Designing a minibinder against a BrnT family toxin

The target is a BrnT family toxin from Micrococcales, and the sequence used here may represent one domain of it. The binding site consists of a strand, a nearby helix and the loops adjoining them.

Target sequence: MTAIEWDSRAAAHMWRRHGVTQTEAEEAIDDPEALLLTPDPASRSGKSDRYIGWSSTRAEVLVVIVVRHEGLLYGGNAWPANESHRKLYEGSRHDER

Starting binder, 63 residues: MSVEIIVIDNGKETFRITARPGPNGKGIEVEIEQIDPDKTLSDEEMMELAKLARKLLRKLLAQ

Predicted structure:
Amino acid sequence: MTAIEWDSRAAAHMWRRHGVTQTEAEEAIDDPEALLLTPDPASRSGKSDRYIGWSSTRAEVLVVIVVRHEGLLYGGNAWPANESHRKLYEGSRHDER
Amino acid sequence: MSVEIIVIDNGKETFRITARPGPNGKGIEVEIEQIDPDKTLSDEEMMELAKLARKLLRKLLAQ
């Protein structure tokens, strides 16, 4: 199990910007059916990863950015998933109609 | 146990999709790794590969 460190500035920014708490982001990372995209497609440095997972507290899918630095993991940001990421998450879970 | 789907182009890995049992044995985690930065998967392709990897792992774990 990998521990993720959250700088108080990152957590405050995430709350202020997106209304997402550290606890909610951690729920998404701990979702047993989360998708991990490595590296994060939006990462210019290639040093971040993207989790797409369910937050039970928010009752919605979140996107969480985790930065890899010197062998450690740092929480960077989180926000509610858009339609495309929700479909990716739900479809990958064997979505039958 | 894990299931890995590896895409190889001209002898080089380009993508790896891995399904493995989730923490505490709950669920199935999927990692989608882009190895070649010039090769990308569409959202539909990622969805289908992740779904397949999970299905195969569930089948193997049930045996």
């Amino acid at each position: 199990m990998t521990a993720i460190e959250w700088d108080s500035r990152a957590a405050a920014h995430m709350w202020r910007r997106h209304g997402v708490t550290q606890t909610e982001a951690e729920e998404a990372i701990d979702d047993p059916e989360a998708l991990l995209l490595t590296p994060d497609p939006a990462s210019r440095s290639g040093k971040s990863d993207r989790y797409i997972g369910w937050s039970s507290t928010r009752a919605e899918v979140l996107v969480v950015i985790v930065v890899r630095h010197e062998g450690l993991l740092y929480g960077g940001n989180a926000w509610p998933a858009n339609e495309s990421h929700r479909k990716l998450y739900e479809g990958s879970r064997h979505d039958e109609r | 146990m894990s299931v890995e789907i590896i895409v190889i182009d001209n002898g080089k890995e380009t993508f790896r999709i891995t399904a493995r049992p989730g923490p505490n044995g709950k669920g199935i985690e999927v990692e989608i790794e882009q190895i070649d930065p010039d090769k990308t998967l569409s959202d539909e392709e990622m969805m289908e590969l992740a779904k397949l990897a999970r299905k195969l792992l569930r089948k193997l774990l049930a045996q």

All structures and outcomes here come from computation, and none has been measured in an experiment.

At the start, the binder's third strand forms backbone hydrogen bonds along the target from Pro32 to Thr38, while its first helix faces the target from Ser84 to His94. Every mutation is in the binder, and each trial is compared with the baseline, the best design so far.

1. Q: Gly27 grazes target Pro32 and Glu33, Glu29 pairs its backbone with target Pro32, and Glu31 rests against target Leu36 and Thr38. In what direction, if any, would Gly27→Phe, Glu29→Phe and Glu31→Gly move binding?

A: Sharply downward, by prediction. The variant cannot be placed reliably on the target. Glycine may loosen the pairing strand and the phenylalanines may crowd its start, but their effects cannot be separated.

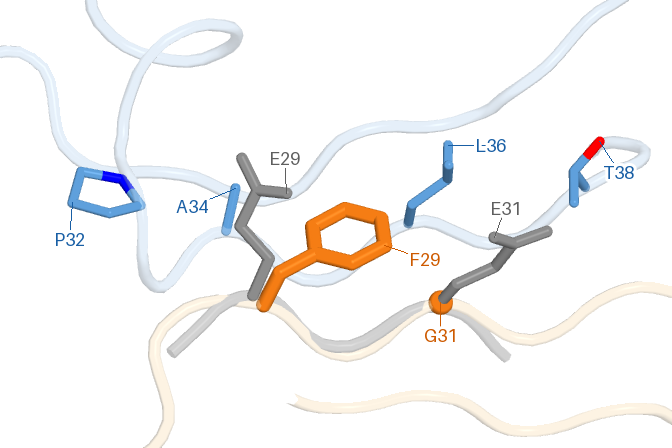
Glu29→Phe and Glu31→Gly near target Pro32, Ala34, Leu36 and Thr38, with old side chains gray, new ones orange and target residues blue. Dashes in these pictures mark polar contacts in a single prediction; the description keeps to bonds found in a majority of the models.

2. Q: Gly27 and Glu31 have those same contacts, and Ala50, in the helix, brushes target Leu35 and Ser92. With Gly27→Asn, Glu31→Tyr and Ala50→Ile, does the binder hold on any differently?

A: Yes, it is predicted to lose some hold. No dependable bound arrangement emerges, so crowding by the larger side chains is only a possibility.

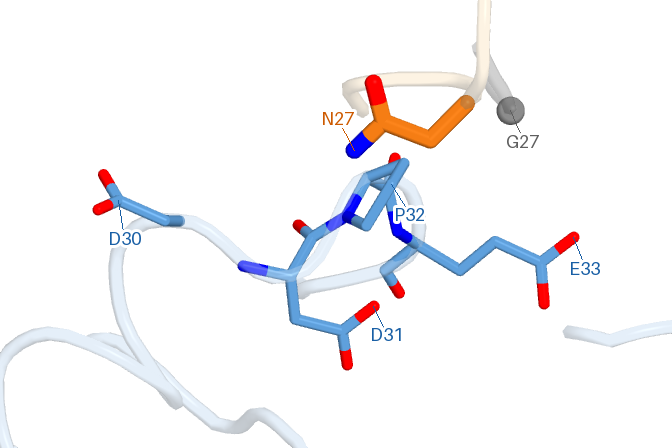
Gly27→Asn, overlaid on the baseline pose, near target Asp30, Asp31, Pro32 and Glu33.

3. Q: Glu29, in the strand, bonds to target Pro32 through its backbone. Does Glu29→Ser improve binding?

A: Yes, predicted binding improves, and Ser29 joins the baseline. Serine keeps that bond, and binder Val30 gains a backbone hydrogen bond with target Ala34. A small, uncharged side chain may let the strand settle closer to this acidic stretch of the target.

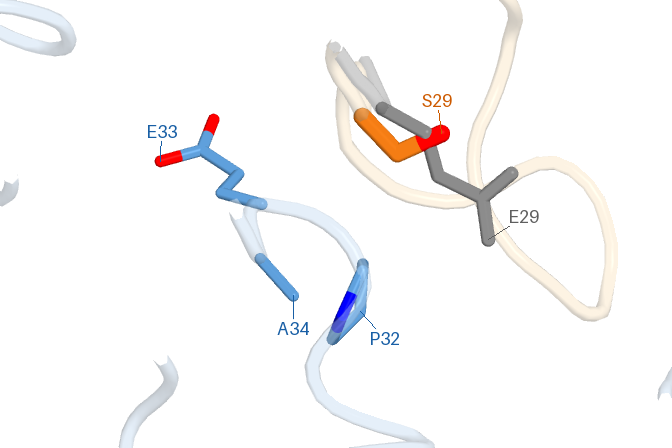
Glu29→Ser near target Pro32, Glu33 and Ala34.

4. Q: Ile32 pairs with the backbone of target Leu36 and Thr38 and leans on Leu37. Gly27 skims target Pro32 and Glu33, as Arg58 does target Arg93 and Asp95. Are Gly27→Phe, Ile32→Asn and Arg58→Tyr likely to hurt the interaction?

A: Yes, the predicted damage is severe, and the binder's placement becomes uncertain. Asparagine is polar and less suited to strands than isoleucine, making it a plausible cause, though the other mutations may contribute.

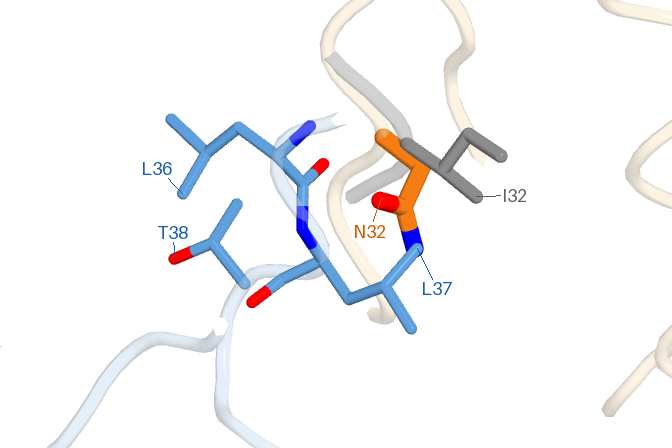
Ile32→Asn, overlaid on the baseline pose, near target Leu36, Leu37 and Thr38.

5. Q: In a binder loop, Gly22 grazes target Pro32 and Pro23 rests on it, while binder Glu33 lies against target Thr38. Which way, if any, would Gly22→Trp, Pro23→Lys and Glu33→His move binding?

A: Far downward in the model. Trp22 covers target Asp30, Asp31 and Pro32, Lys23 forms a salt bridge with target Asp30, and His33 stays against target Thr38. Binder Arg54 also gains a bond to the backbone of target Ala34. However, binder Ser29 and Val30 lose their backbone bonds to target Pro32 and Ala34, and binder Glu31 leaves target Thr38. The new loop contacts seem to come at the cost of strand pairing.

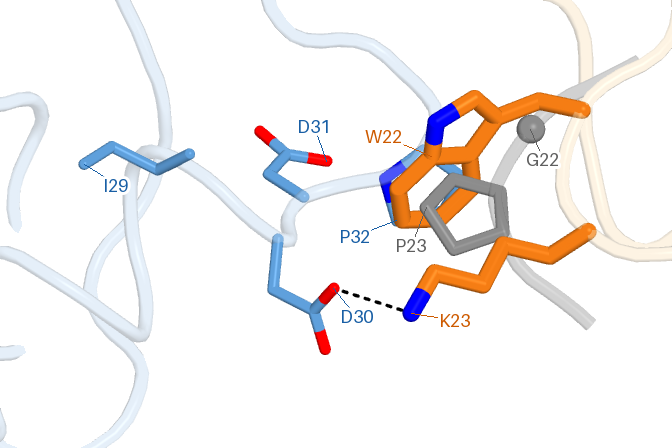
Gly22→Trp and Pro23→Lys near target Ile29, Asp30, Asp31 and Pro32.

6. Q: Met47, in the helix, sits against target Leu88 and Gly91. If we swap in Met47→Gln, does the binder hold on any differently?

A: Not really; predicted binding is about the same, and the baseline stays. Gln47 still meets target Gly91 and hydrogen bonds to the backbone of Lys87, while the backbone of binder Ile28 gains a bond to target Glu33. These polar contacts may offset the lost packing on target Leu88.

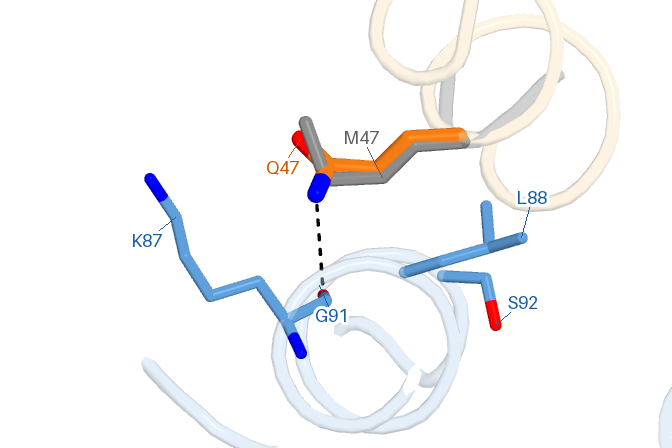
Met47→Gln near target Lys87, Leu88, Gly91 and Ser92.

7. Q: Ile28, in the strand, lightly contacts target Pro32 and Glu33, and Arg58, in the helix, just reaches target Arg93 and Asp95. Do Ile28→Asn and Arg58→Asn improve binding?

A: No, they make predicted binding much worse. Asn28 keeps the faint contacts, Asn58 has no lasting partner, and binder Met46 loses its packing against target Leu37. The direct contacts hardly explain so large a drop; perhaps the original residues help position the strand and helix.

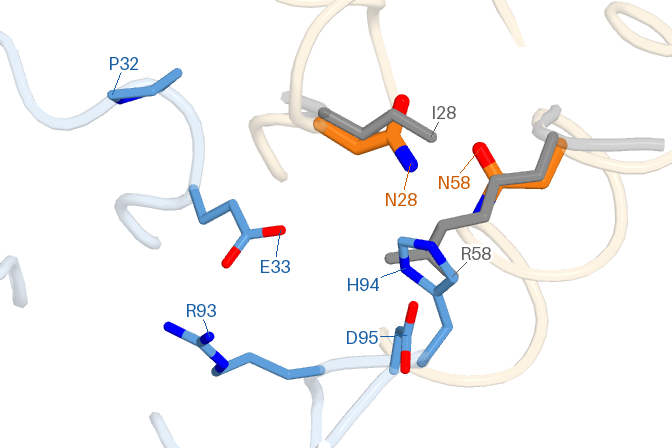
Arg58→Asn and Ile28→Asn near target Pro32, Glu33, Arg93 and Asp95.

8. Q: Val30 pairs with the backbone of target Ala34 and Leu36 and nestles against Leu35. Arg54 hydrogen bonds to target Ser92 and the backbone of target Glu33. Are Val30→Tyr and Arg54→Leu likely to hurt the interaction?

A: Yes, it is expected to suffer greatly, and no trustworthy complex results. Tyrosine may be too large for the valine's place, and leucine cannot supply the side-chain hydrogen bonds that link both parts of the site.

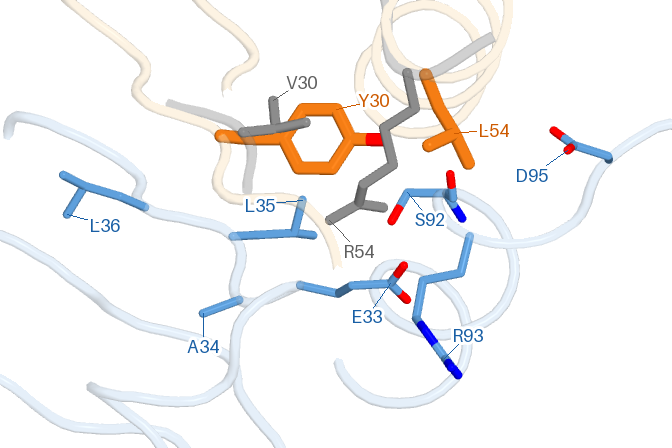
Val30→Tyr and Arg54→Leu, overlaid on the baseline pose, near target Glu33, Leu35, Ser92 and Arg93.

9. Q: Pro23 rests on target Pro32 from a binder loop. In what direction, if any, would Pro23→Asp move binding?

A: No direction; computed binding stays roughly put, and proline is retained. Asp23 instead hydrogen bonds to the backbone of target Met1, suggesting that the proline contact is replaceable.

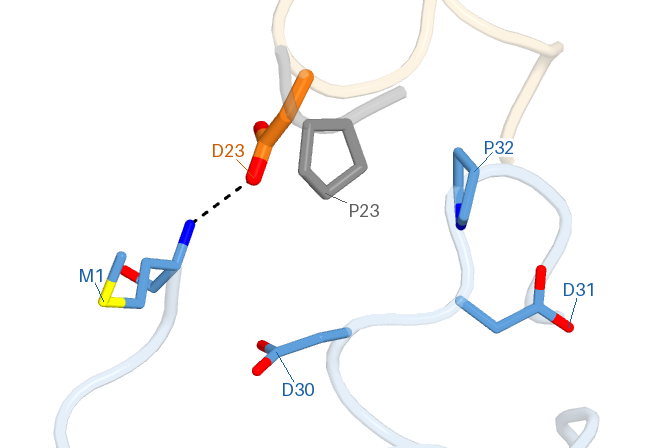
Pro23→Asp near target Met1, Asp30, Asp31 and Pro32.

10. Q: Ser29 pairs with the backbone of target Pro32, Lys51 lies against target Ser92, and Arg58 brushes target Arg93 and Asp95. With Ser29→Phe, Lys51→Glu and Arg58→Glu, does the binder hold on any differently?

A: Yes, its predicted hold is far weaker, with no reliable docking arrangement. The glutamates may be repelled by target Asp95 and Glu96, and phenylalanine may undo the benefit of a small residue at binder position 29.

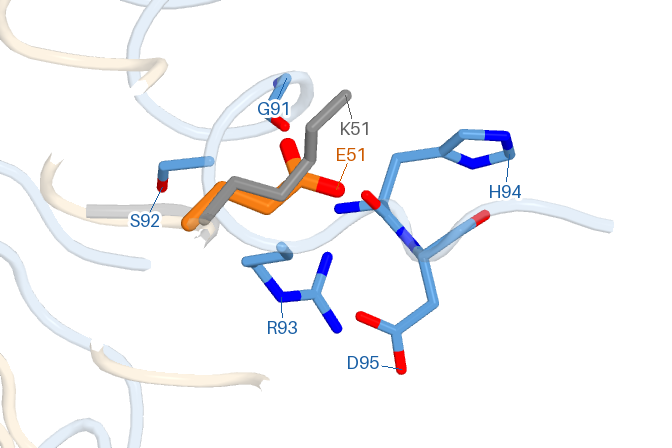
Lys51→Glu, overlaid on the baseline pose, near target Ser92, His94 and Asp95.

11. Q: Pro23 still sits against target Pro32. Does Pro23→Tyr improve binding?

A: No, modelled binding gets worse. Tyr23 only skims target Met1, and binder Met46 loses contact with target Leu37. Unlike aspartate, tyrosine seems to give up the proline contact without a useful replacement.

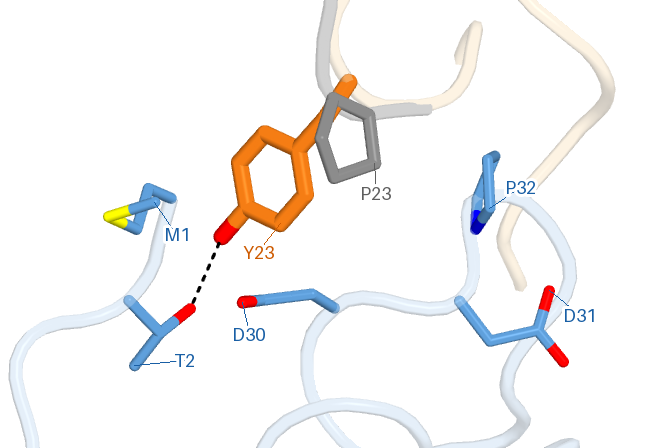
Pro23→Tyr near target Met1, Thr2 and Pro32.

12. Q: Binder Glu33 lies against target Thr38, and Met47 against target Leu88 and Gly91. Are Glu33→Arg and Met47→Lys likely to hurt the interaction?

A: No, they are predicted to help, and both enter the baseline. Arg33 stays on target Thr38, to which binder Glu31 gains a hydrogen bond, and Lys47 contacts target Leu88, Gly91 and Ser92. Lysine's long chain can pack much as methionine does, and its charge may suit the end of the target helix, but either mutation could supply the gain.

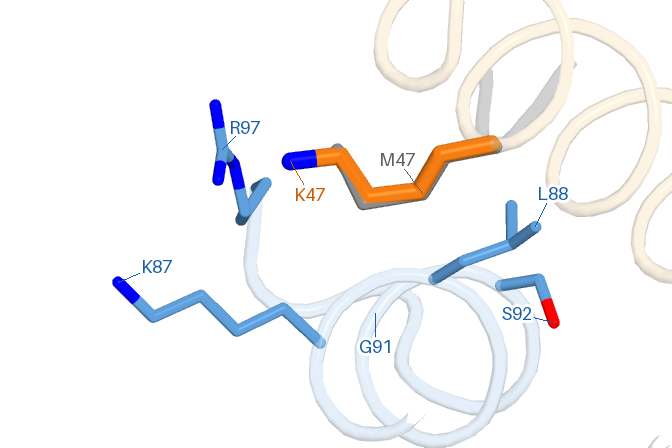
Met47→Lys near target Lys87, Leu88, Gly91 and Ser92.

13. Q: Val30 pairs with the target strand and touches its Leu35, Met46 spans target Leu37 and Leu88, and Arg54 engages target Glu33, Ser92 and Arg93. Which way, if any, would Val30→Ile, Met46→Gln and Arg54→Glu move binding?

A: Steeply downward, by prediction, leaving the bound geometry unresolved. Plausibly, glutamine weakens a hydrophobic patch and the new glutamate repels target Glu33. The contribution of isoleucine is unknown.

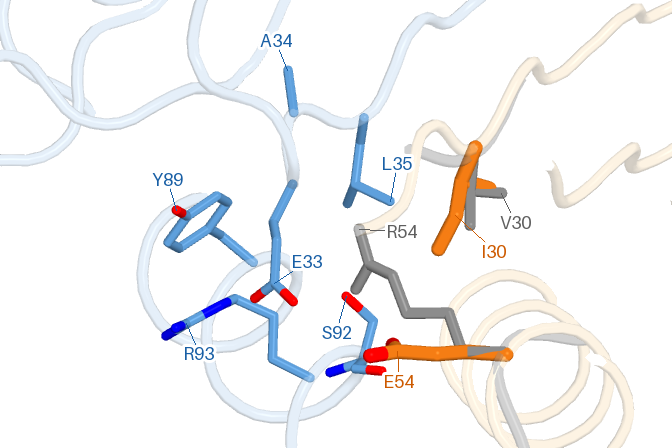
Arg54→Glu and Val30→Ile, overlaid on the baseline pose, near target Glu33, Leu35, Ser92 and Arg93.

14. Q: Glu31 contacts target Leu36 and hydrogen bonds to Thr38, while Lys51 lies along target Ser92 and His94. With Glu31→Lys and Lys51→Ile, does the binder hold on any differently?

A: Yes, it loses much of its computed hold. Lys31 keeps the packing but lacks the hydrogen bond, and Ile51 touches target Gly91 instead. Earlier baselines manage without that bond, so the shorter, uncharged residue at position 51 may matter, as may the charge reversal at 31.

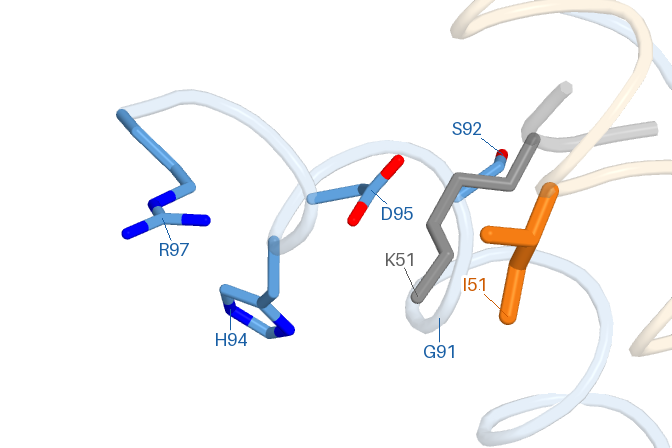
Lys51→Ile near target Gly91, Ser92, His94 and Asp95.

15. Q: Asn24, in a loop, has no persistent contact with the target. Does Asn24→Gly improve binding?

A: No, it is predicted to be roughly neutral, and the baseline is unchanged. Gly24 finds no partner either, which probably explains the indifference.

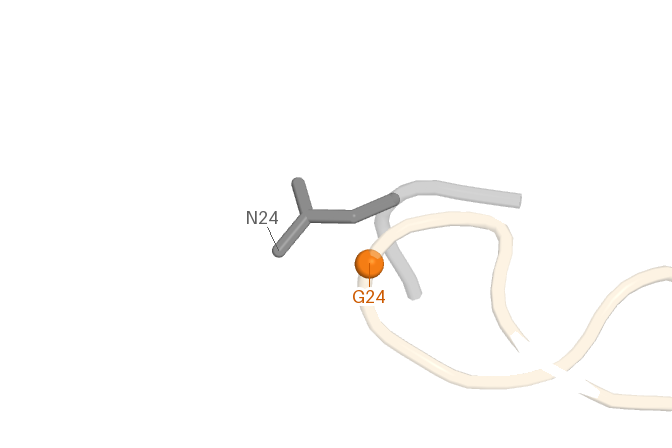
Asn24→Gly, with no target residue near enough to draw.

16. Q: Asp38, in a loop, makes no lasting target contact, and Asp43, in the helix, hydrogen bonds to target Ser84. Are Asp38→Asn and Asp43→Phe likely to hurt the interaction?

A: No, the model expects them to help, and both are carried forward. Phe43 settles against target Ser84, His85 and Leu88, Asn38 remains unengaged, and binder Glu31 loses its hydrogen bond to target Thr38. Aromatic packing on the target helix is the likelier source of the gain, although neither mutation is tested alone.

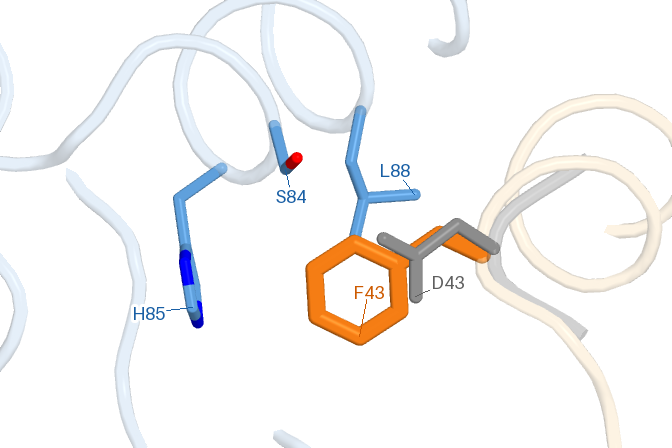
Asp43→Phe near target Ser84, His85 and Leu88.

17. Q: Ile28 bonds through its backbone to target Glu33, and Arg58 grazes target Arg93. In what direction, if any, would Ile28→Arg and Arg58→Glu move binding?

A: Downward, as computed. Arg28 keeps its bond and adds backbone pairing with target Pro32, while Glu58 has no stable contact. These contacts do not explain the decline well; lost hydrophobic support within the binder or repulsion from target Asp95 might.

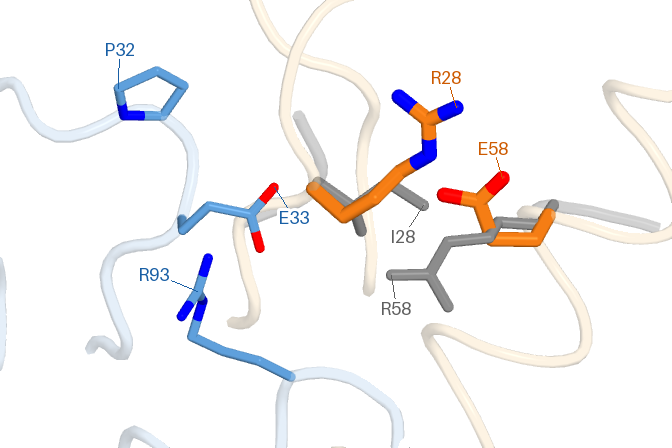
Ile28→Arg and Arg58→Glu near target Pro32, Glu33 and Arg93.

18. Q: Lys26, in a loop, brushes target Pro32. In the helix, Lys51 lies along target Ser92 and His94, and Lys60 has no regular target partner. With Lys26→Glu, Lys51→Arg and Leu60→Lys, does the binder hold on any differently?

A: Yes, it is predicted to hold on better, and all three mutations are kept. Each position retains its earlier contact pattern, while binder Arg54 trades its hydrogen bonds to target Ser92 for a salt bridge with target Glu33. That exchange may help, but no single mutation can be credited.

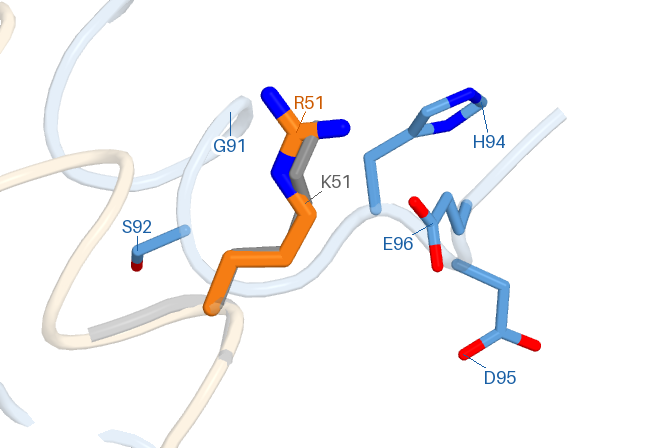
Lys51→Arg near target Ser92, His94, Asp95 and Glu96.

The best design overall comes from trial 18 and carries Lys26→Glu, Glu29→Ser, Glu33→Arg, Asp38→Asn, Asp43→Phe, Met47→Lys, Lys51→Arg and Leu60→Lys. Its predicted binding is far better than that of the starting design, and its interface is modelled with confidence.

Final sequence: MSVEIIVIDNGKETFRITARPGPNGEGISVEIRQIDPNKTLSFEEMKELARLARKLLRKKLAQ

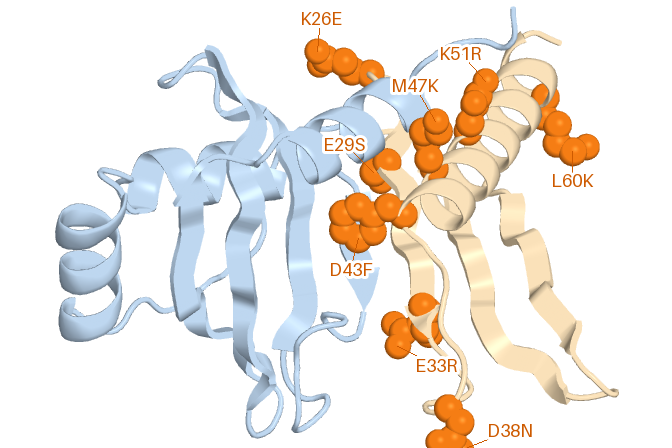
The whole final complex, with the target pale blue, the binder pale orange and side chains that differ from the start as orange spheres.

What does this target want from a binder? The predictions favor a strand, binder positions 28 to 34, whose backbone pairs with the target from Pro32 to Thr38. Hydrophobic Val30 and Ile32 meet target Leu35 and Leu37. Serine at binder position 29 is the only gain traced to a single mutation.

On the binder helix, they favor hydrophobic side chains followed by long, positive ones. Phe43 and Met46 gather around target Leu88, Lys47 meets target Gly91, and Arg51 lies along target Ser92 and His94. Arg54 and Arg58 form salt bridges with target Glu33 and Asp95, respectively.

The predictions disfavor acidic residues at binder positions 51, 54 and 58, aromatic bulk at 22, 23, 27, 29 or 30, glycine in the pairing strand, and polar replacements for Ile28, Ile32 or Met46. Most of these warnings come from combined mutations, so they are less certain for any one position.